Minibinder designs against the Fe/S biogenesis protein NfuA

Target sequence: MIKTGNAIVSIYTEMTPNPETMKFVANKLLYPGKSIDFQDETTSAPSPLAKELFSFPFIKSVFIASNFVTLTKTNDTEDWQDVIPTIKQFLKDYLENGGVIVNEEEAAKYKQEASNTVGADDDDVVKRVKELLENYVKPAVEMDGGAIQFRSYNSGVVNLMLQGSCSGCPSSMVTLKAGIEGMMKRMIPEVKEVVAEAE

Starting binder: NELDEKELAKFVVIFKALMKVFKLRRKLEFAKGKMSKEEYEENKRRLDEMQEYGLYMVEQAQDPDIDIATIEKYRDNLERMMQ

Predicted complex (target, then binder):
């Protein structure tokens, strides 16, 4: 459980390659050295912050990492410029009041179910794919407020889910997918194709 | 096969460079309304070239005879295109 205390909090926004996302950066650490992604309110129990963010009707997903939150909006209701001031004020108030960001015990259970964590029952190809994504792709992608997570592997085809800033910029998504595919095919000969999905 | 850190380092260089290009593309789209159509199309063309160069770098990195120093030279060329 991470708590910011009573210090003055400032929030600024950074654009992402995905126009449906916006990265809100705090002057405080939110989830040091870690990340967690919530695709809808029903999965948000590990994070009281995310649960509150889902109370905004236009929020589709919440990604929390390091010192920032990346929000994905529904693509047919609100323009970011119209909602940014409200979200910034909410985040500032929440953090200054010492609101709980992530309950680490619940997050550990949740992450055991999430795709990039290597499971004891994963076959050897899946273990290598997950290790590659977590250690060699994710660090570069997280600098831009996004994530790429493993979804499935079947008969040489790796399916990835794009999250945060990675999930809605078609031109950049095609290029990133092609780069990851080239890397995986070079490093993991069993991999024949990589496909990338957004929600 | 075990993951080869030296080979993976080549792809990390490429991904970091690609993220810079994607950031520039987002900045271009944000500023579209404040520039002429001709300025937008020229900048878009330059970004498309940068992304194609990044894919060329990915192709080169698959050749085990291409070392990381060569990939870093390609990265420097790509970064020069950003100016």

All structures and binding effects here are predictions from modelled interfaces, not measurements.

Design 1. L18F/F30E changes the first helix of the starting binder, where Leu18 rests on the target's Thr175 and Phe30 only grazes the target's Gln81. No effect on predicted affinity emerges, so the starting binder remains the parent. Phe18 reaches the target's Leu176 as well, and Glu30 brushes its Met15. The binder's Met19 loses Leu176, while its Gln51 and Gln62 lose hydrogen bonds, so gains and losses may cancel.

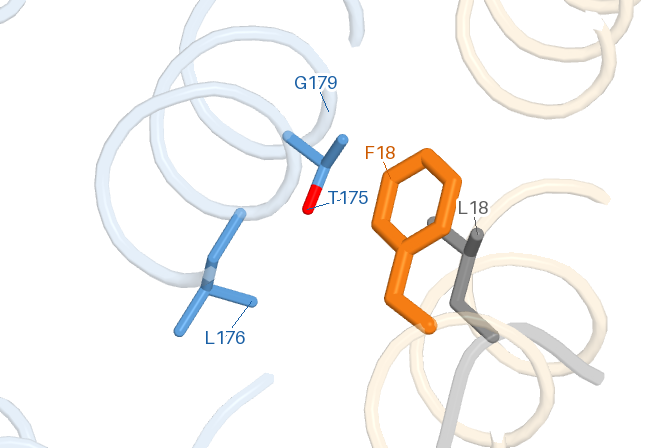
L18F beside target Thr175, Leu176 and Gly179, with the old side chain in gray, the new one in orange and target residues in blue. Dashes in these pictures mark polar contacts in a single prediction; the text follows the consensus of the predictions, so the two can differ.

Design 2. K27E reverses the charge of a first-helix lysine that has no steady contact with NfuA. In the model, the swap seems to leave complex formation unaffected, and the parent stays. Glu27 finds no lasting partner either, which probably explains the indifference.

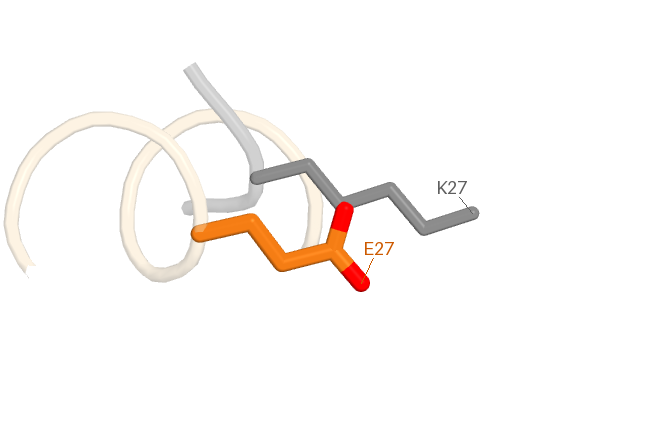
K27E, with no target residue near enough to draw.

Design 3. R25A/Q51N shortens a side chain on each of the binder's first two helices. Arg25 skims the target's Ser171 and Ser172, and Gln51 hydrogen-bonds to its Ser171 and Thr175. The pair yields a binder predicted to be tighter, which becomes the parent. The pose shifts: Ala25 settles against the target's Cys169, and Asn51 lies along Ser171, Ser172 and Thr175, hydrogen-bonding to the latter two. The binder's Leu18, Phe22 and Arg26 pick up target Leu176, Met173 and Cys166, respectively, though some earlier packing is lost. Shorter side chains may let the helices sit closer, but neither swap can be credited alone.

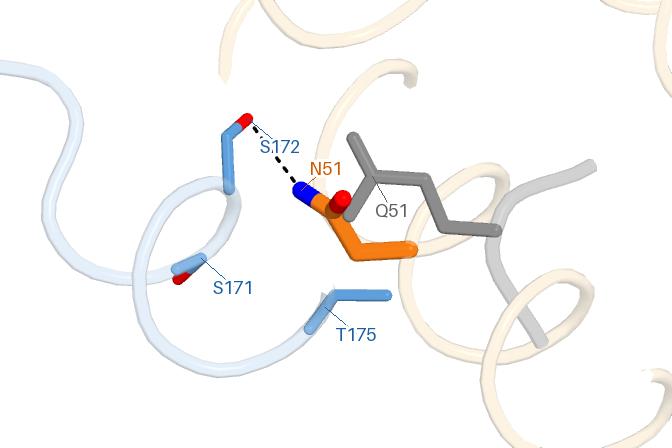
Q51N with target Ser171, Ser172 and Thr175.

Design 4. F22L/N51E alters the binder's Phe22, which lies among the target's Met143, Cys166, Cys169, Ser172 and Met173, and Asn51, which bonds to target Ser172 and Thr175. The computed result is probably a loss in affinity, and the pair is dropped. Leu22 keeps only Ser172, while Glu51 bonds to Ser171 and Ser172 but leaves Thr175. The binder also loses contacts with the target's Cys166 and Gly168. Either the missing ring or the longer, charged side chain could be responsible.

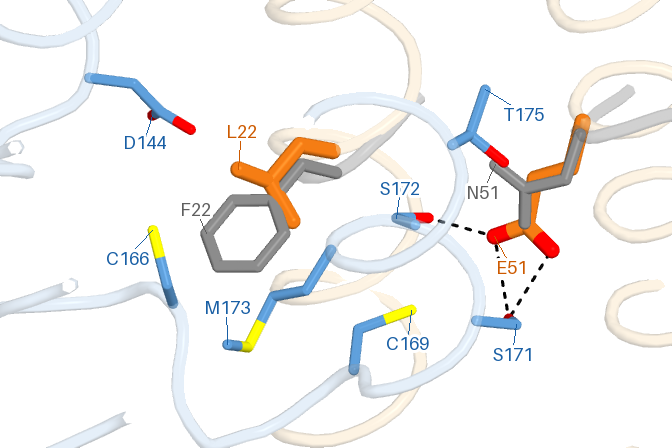
F22L/N51E among target Cys166, Cys169, Ser171, Ser172, Met173 and Thr175.

Design 5. K16E/Q62N replaces the binder's Lys16, which leans on target Ala140, and Gln62, which sits against target Gly182 from the second helix. The design is predicted to underperform the parent and is set aside. Glu16 has no steady contact, Asn62 trades Gly182 for a backbone hydrogen bond with the target's Arg186, and the binder's Leu18 slips off target Leu176. The lost packing may outweigh the new bond, though the swaps' shares are unknown.

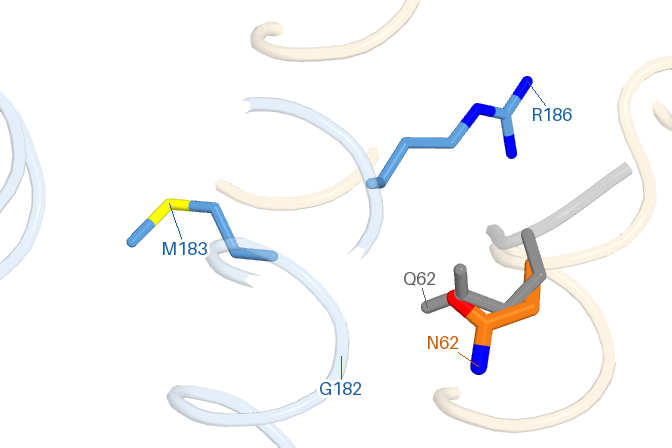
Q62N near target Gly182, Met183 and Arg186.

Design 6. Q62A, on its own, trims the glutamine that meets the target's Gly182 to a methyl group. Binding is expected to decrease, so the parent stands. Ala62 only grazes target Arg186, and Leu18 again loses Leu176, although the binder's Met19 and Val58 gain target Ala140 and Ala178. Both shorter residues tried at position 62 give up Gly182, suggesting that glutamine's reach helps seat the helix.

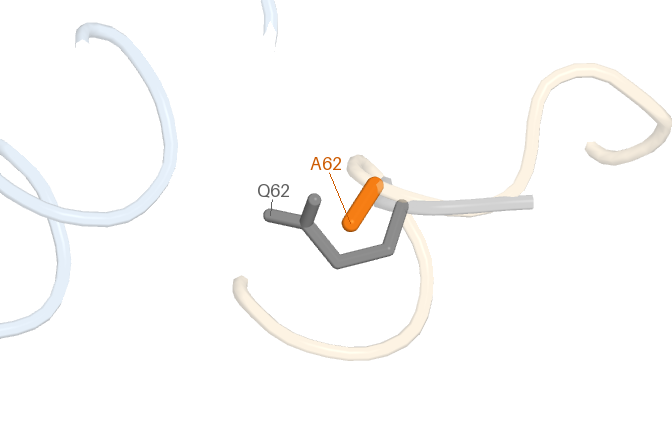
Q62A, with the old binder laid onto the new pose and no target residue close enough to show.

Design 7. F22Q/P64Q replaces the binder's Phe22, nestled between the target's Met143, Met173 and nearby cysteines, and Pro64, a loop residue just within reach of target Arg186. The predicted effect on affinity is detrimental, and neither swap is kept. Gln22 makes only glancing contact with target Gly164, Ser165, Ser172 and Leu176, while Gln64 rests on Arg186. As with leucine, a side chain without a ring seems to fill this site poorly, but losing the proline could also matter.

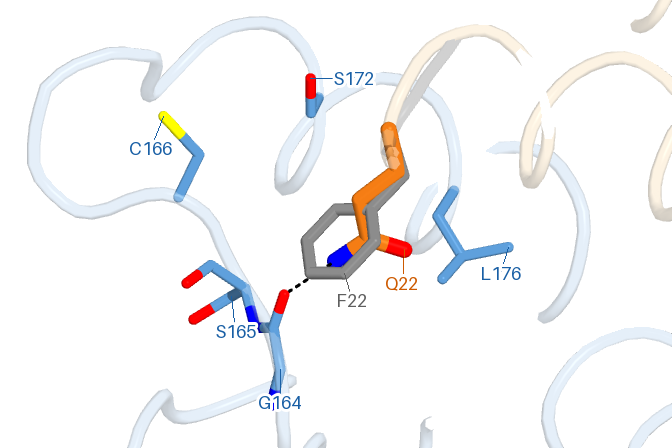
F22Q by target Gly164, Ser165, Cys166, Ser172 and Leu176, with the old binder laid onto the new pose.

Design 8. R26Y puts an aromatic ring in place of the first-helix arginine that lies against the target's Cys166. Relative to the parent, the modelled swap seems to disfavor complex formation, and it is discarded. Tyr26 turns to the target's Pro17, Asn18 and Pro19, hydrogen-bonding to Asn18. Meanwhile the binder's Ala25 loses target Cys169, and its Glu29 and Lys44 lose Gly168. The new contacts apparently come at the expense of the hold on the target's cysteine loop.

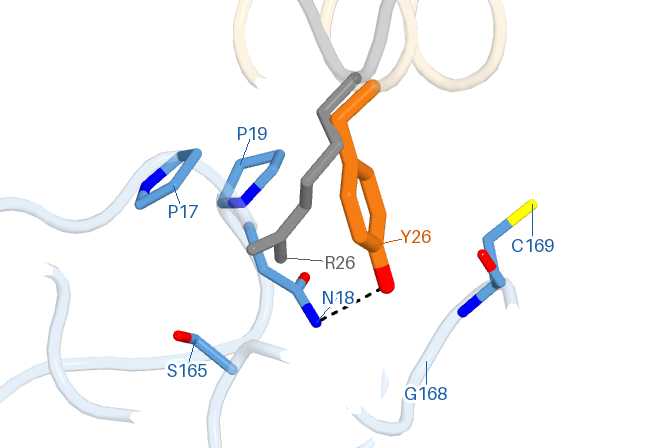
R26Y with target Pro17, Asn18, Pro19, Gly168 and Cys169, the old binder laid onto the new pose.

Design 9. E29L substitutes a hydrophobic side chain for the binder's glutamate that sits against target Cys166 and Gly168. It yields a binder predicted to be far looser than the parent, and is not kept. The model cannot place this variant on the target with confidence, so there are no new contacts to explain the drop. A branched, nonpolar residue may suit this edge of the interface poorly.

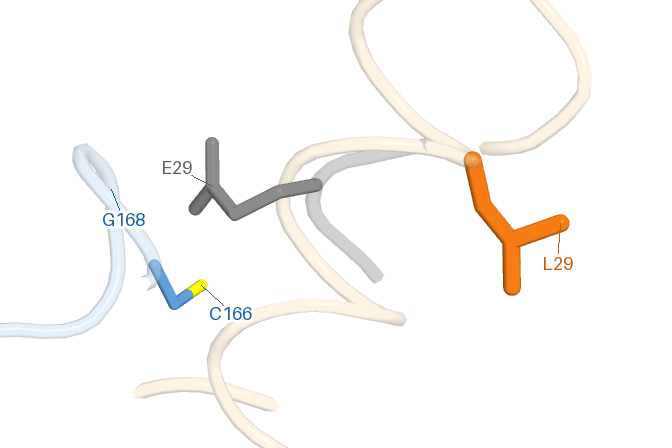
E29L near target Cys166 and Gly168, with the variant laid onto the parent's pose.

Design 10. F15L shrinks a first-helix residue that sits among the target's Val137, Ala140, Val141, Gly179, Ile180 and Met183. The prediction is a probable gain in affinity, and this design becomes the parent. Leu15 retains all those partners except Val141, while the binder's Leu8 loses target Leu132. The contacts alone do not explain the gain. Leucine may simply fit this hydrophobic groove between target helices with less crowding.

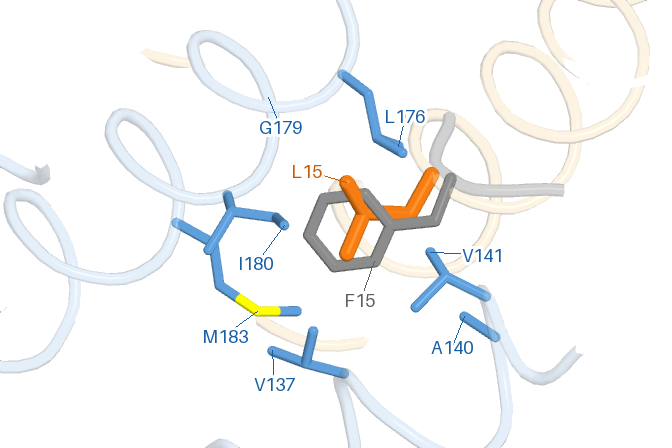
F15L among target Val137, Ala140, Val141, Gly179, Ile180 and Met183.

Design 11. V12Y/F30E enlarges the binder's Val12, which touches target Tyr136, and puts a charge at Phe30, which has no steady contact. The design is predicted to perform like the parent, which stays. Tyr12 moves from Tyr136 to the target's Pro139 and Ala140, and Glu30 remains unengaged. One packing contact seems to be exchanged for another of similar worth.

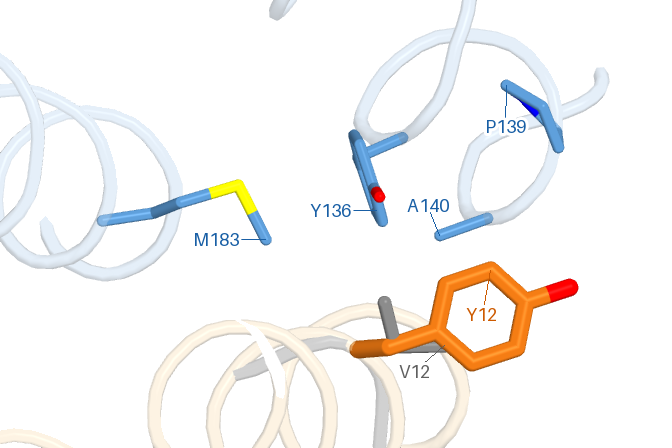
V12Y with target Tyr136, Pro139, Ala140 and Met183.

Design 12. L8W adds bulk near the start of the binder's first helix, where Leu8 meets the target's Tyr136, Met183 and Met187. Binding is expected to decrease, and leucine stays. Trp8 keeps those partners and adds target Leu132, but the binder's Leu15 loses Ala140 and Met183, and its Glu7 no longer packs against target Arg186. The large ring probably props the helix away from the groove.

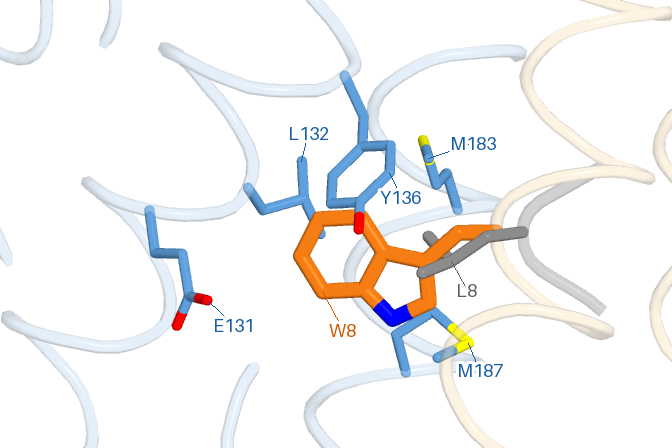
L8W among target Glu131, Leu132, Tyr136, Met183 and Met187.

Design 13. K27E returns on the current parent, where Lys27 still has no lasting target contact. No effect on affinity is expected, and the swap is not adopted. Glu27 again stays clear of NfuA, and although the binder's Leu8 loses target Met183, either charge appears acceptable at position 27.

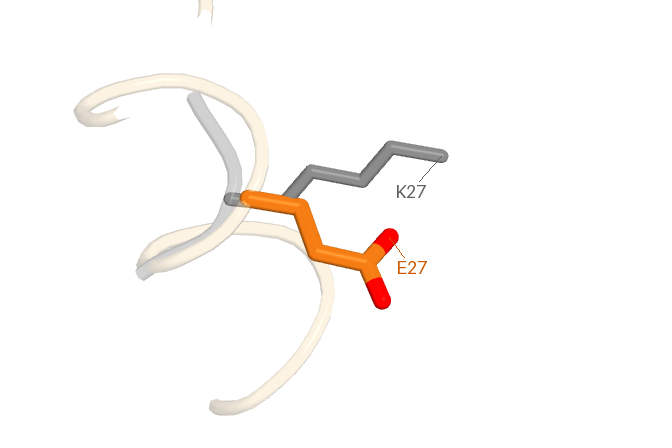
K27E on the current parent, with no target residue in drawing range.

Design 14. E29K reverses the charge of the binder residue lying against target Cys166 and Gly168. The swap seems to leave modelled complex formation unaffected, so the parent is unchanged. Lys29 keeps both contacts and hydrogen-bonds to the target's Ser167. Since glutamate and lysine both serve and leucine does not, a long, polar side chain probably matters more than the sign of its charge.

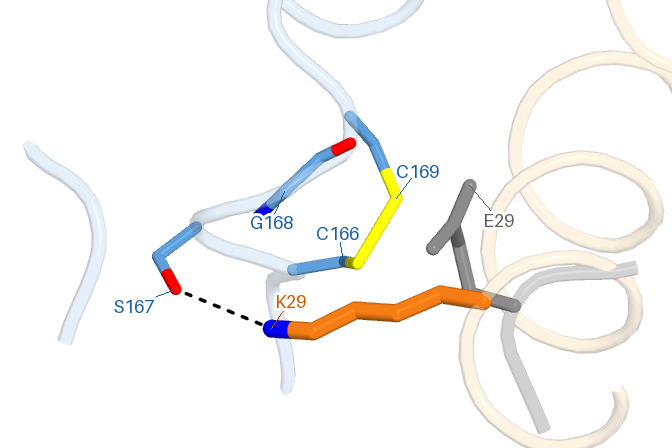
E29K beside target Cys166, Ser167, Gly168 and Cys169.

Design 15. F22H gives the binder a smaller, polar ring where Phe22 now touches target Met143, Ser165, Ser172 and Met173. It yields a binder predicted to be equivalent to the parent, which is retained. His22 keeps Ser172 and Met173 and hydrogen-bonds to Ser172, while the binder's Asn51 loses its own bond to that serine. Set beside the leucine and glutamine designs, this suggests a preference for a flat ring, though both of those carried another swap.

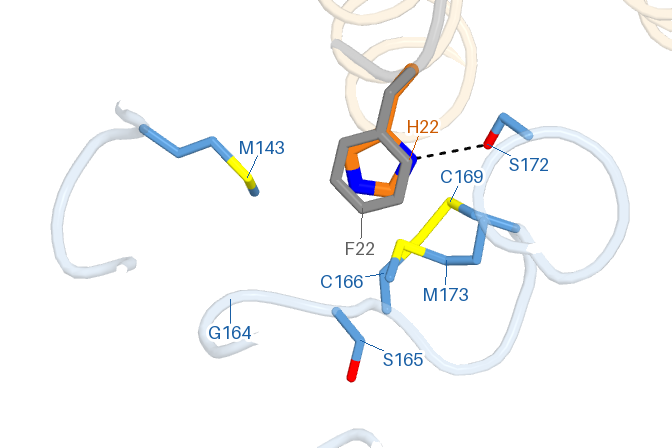
F22H among target Met143, Ser165, Cys166, Cys169, Ser172 and Met173.

Design 16. E7L/A25K changes both ends of the binder's first helix. Glu7 forms a salt bridge with target Arg186, and Ala25 sits against target Cys169. The model points to a large loss in affinity, and the pair is rejected. Leu7 touches the target's Arg186 and Met187 but cannot pair charges, and Lys25 moves from Cys169 to Ser172. The binder's Met19 and Phe22 both lose target Met143. The broken salt bridge, the return of a long side chain at position 25, or both may be responsible.

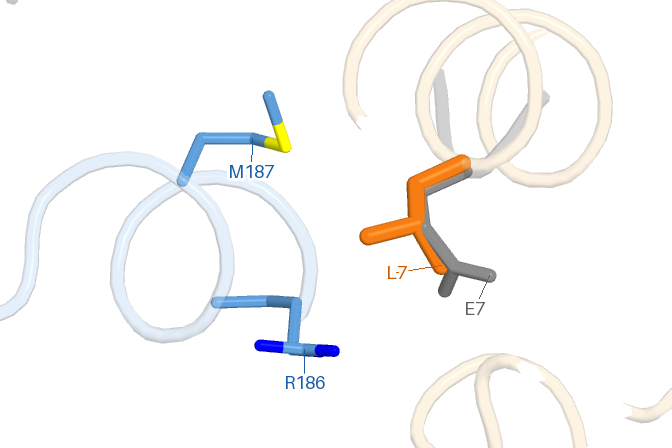
E7L next to target Arg186 and Met187.

Design 17. K44Q neutralizes a second-helix lysine that hydrogen-bonds to the backbone of the target's Gly168. The design is predicted to perform like the parent, which stays. Gln44 makes no steady contact, so this bond probably contributes little by itself.

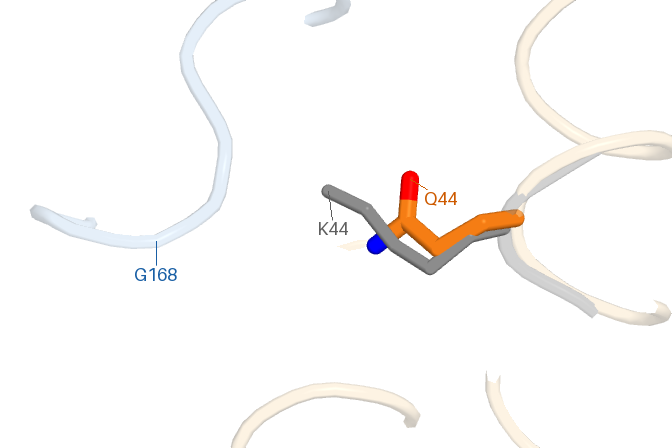
K44Q near target Gly168.

Design 18. N51F places a nonpolar ring where the binder's Asn51 touches target Ser171 and hydrogen-bonds to Ser172 and Thr175. Binding is expected to decrease, and asparagine is kept. Phe51 rests on Ser172 and Thr175 without bonding to either. The binder's Leu18 loses target Leu176, and its Phe22 loses Met143 and Ser165. This hydroxyl-rich patch seems to suit a compact hydrogen-bonding partner, consistent with the glutamine and glutamate designs.

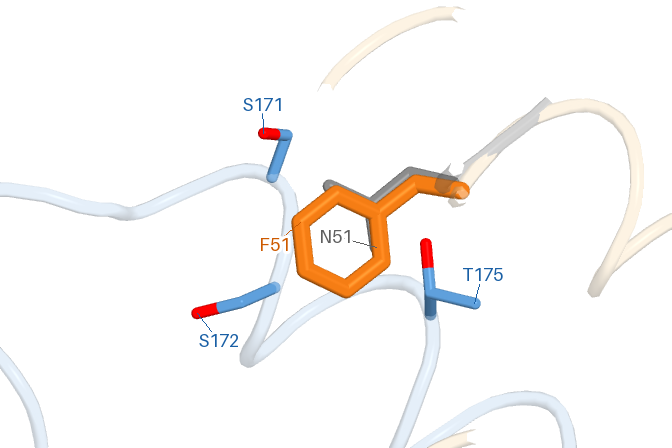
N51F with target Ser171, Ser172 and Thr175.

The best binder overall is design 10, which carries F15L/R25A/Q51N and is predicted to bind far better than the starting binder.

Final binder: NELDEKELAKFVVILKALMKVFKLARKLEFAKGKMSKEEYEENKRRLDEMNEYGLYMVEQAQDPDIDIATIEKYRDNLERMMQ

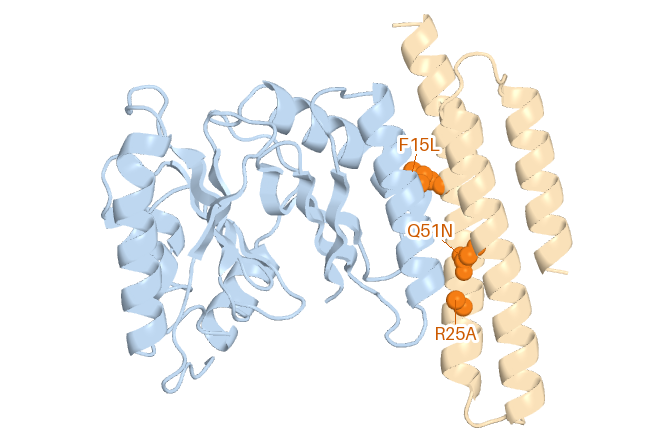
The whole final complex, with the target in pale blue, the binder in pale orange and the side chains that differ from the start as orange spheres.

The predictions favor a binder that lays moderately sized hydrophobic side chains along NfuA's helices. Binder Leu8 covers target Tyr136, Met183 and Met187, and Leu15 fills the groove around target Val137, Ala140 and Ile180, supported by the binder's Phe11, Leu18 and Met19. Larger aromatics do worse at positions 8 and 15, though they appear tolerated at 12 and 18.

Near the target's cysteine loop, the favored binder has a ring at position 22, alanine at 25, arginine rather than tyrosine at 26, and glutamate or lysine rather than leucine at 29. Asn51 supplies hydrogen bonds to target Ser172 and Thr175, where phenylalanine is disfavored. At the other end, the predictions favor keeping Gln62 unshortened and Glu7 paired with target Arg186. The evidence for positions 7 and 25, and against non-ring residues at 22, comes only from paired swaps. Binder positions 27, 30 and 44 appear to leave room for change.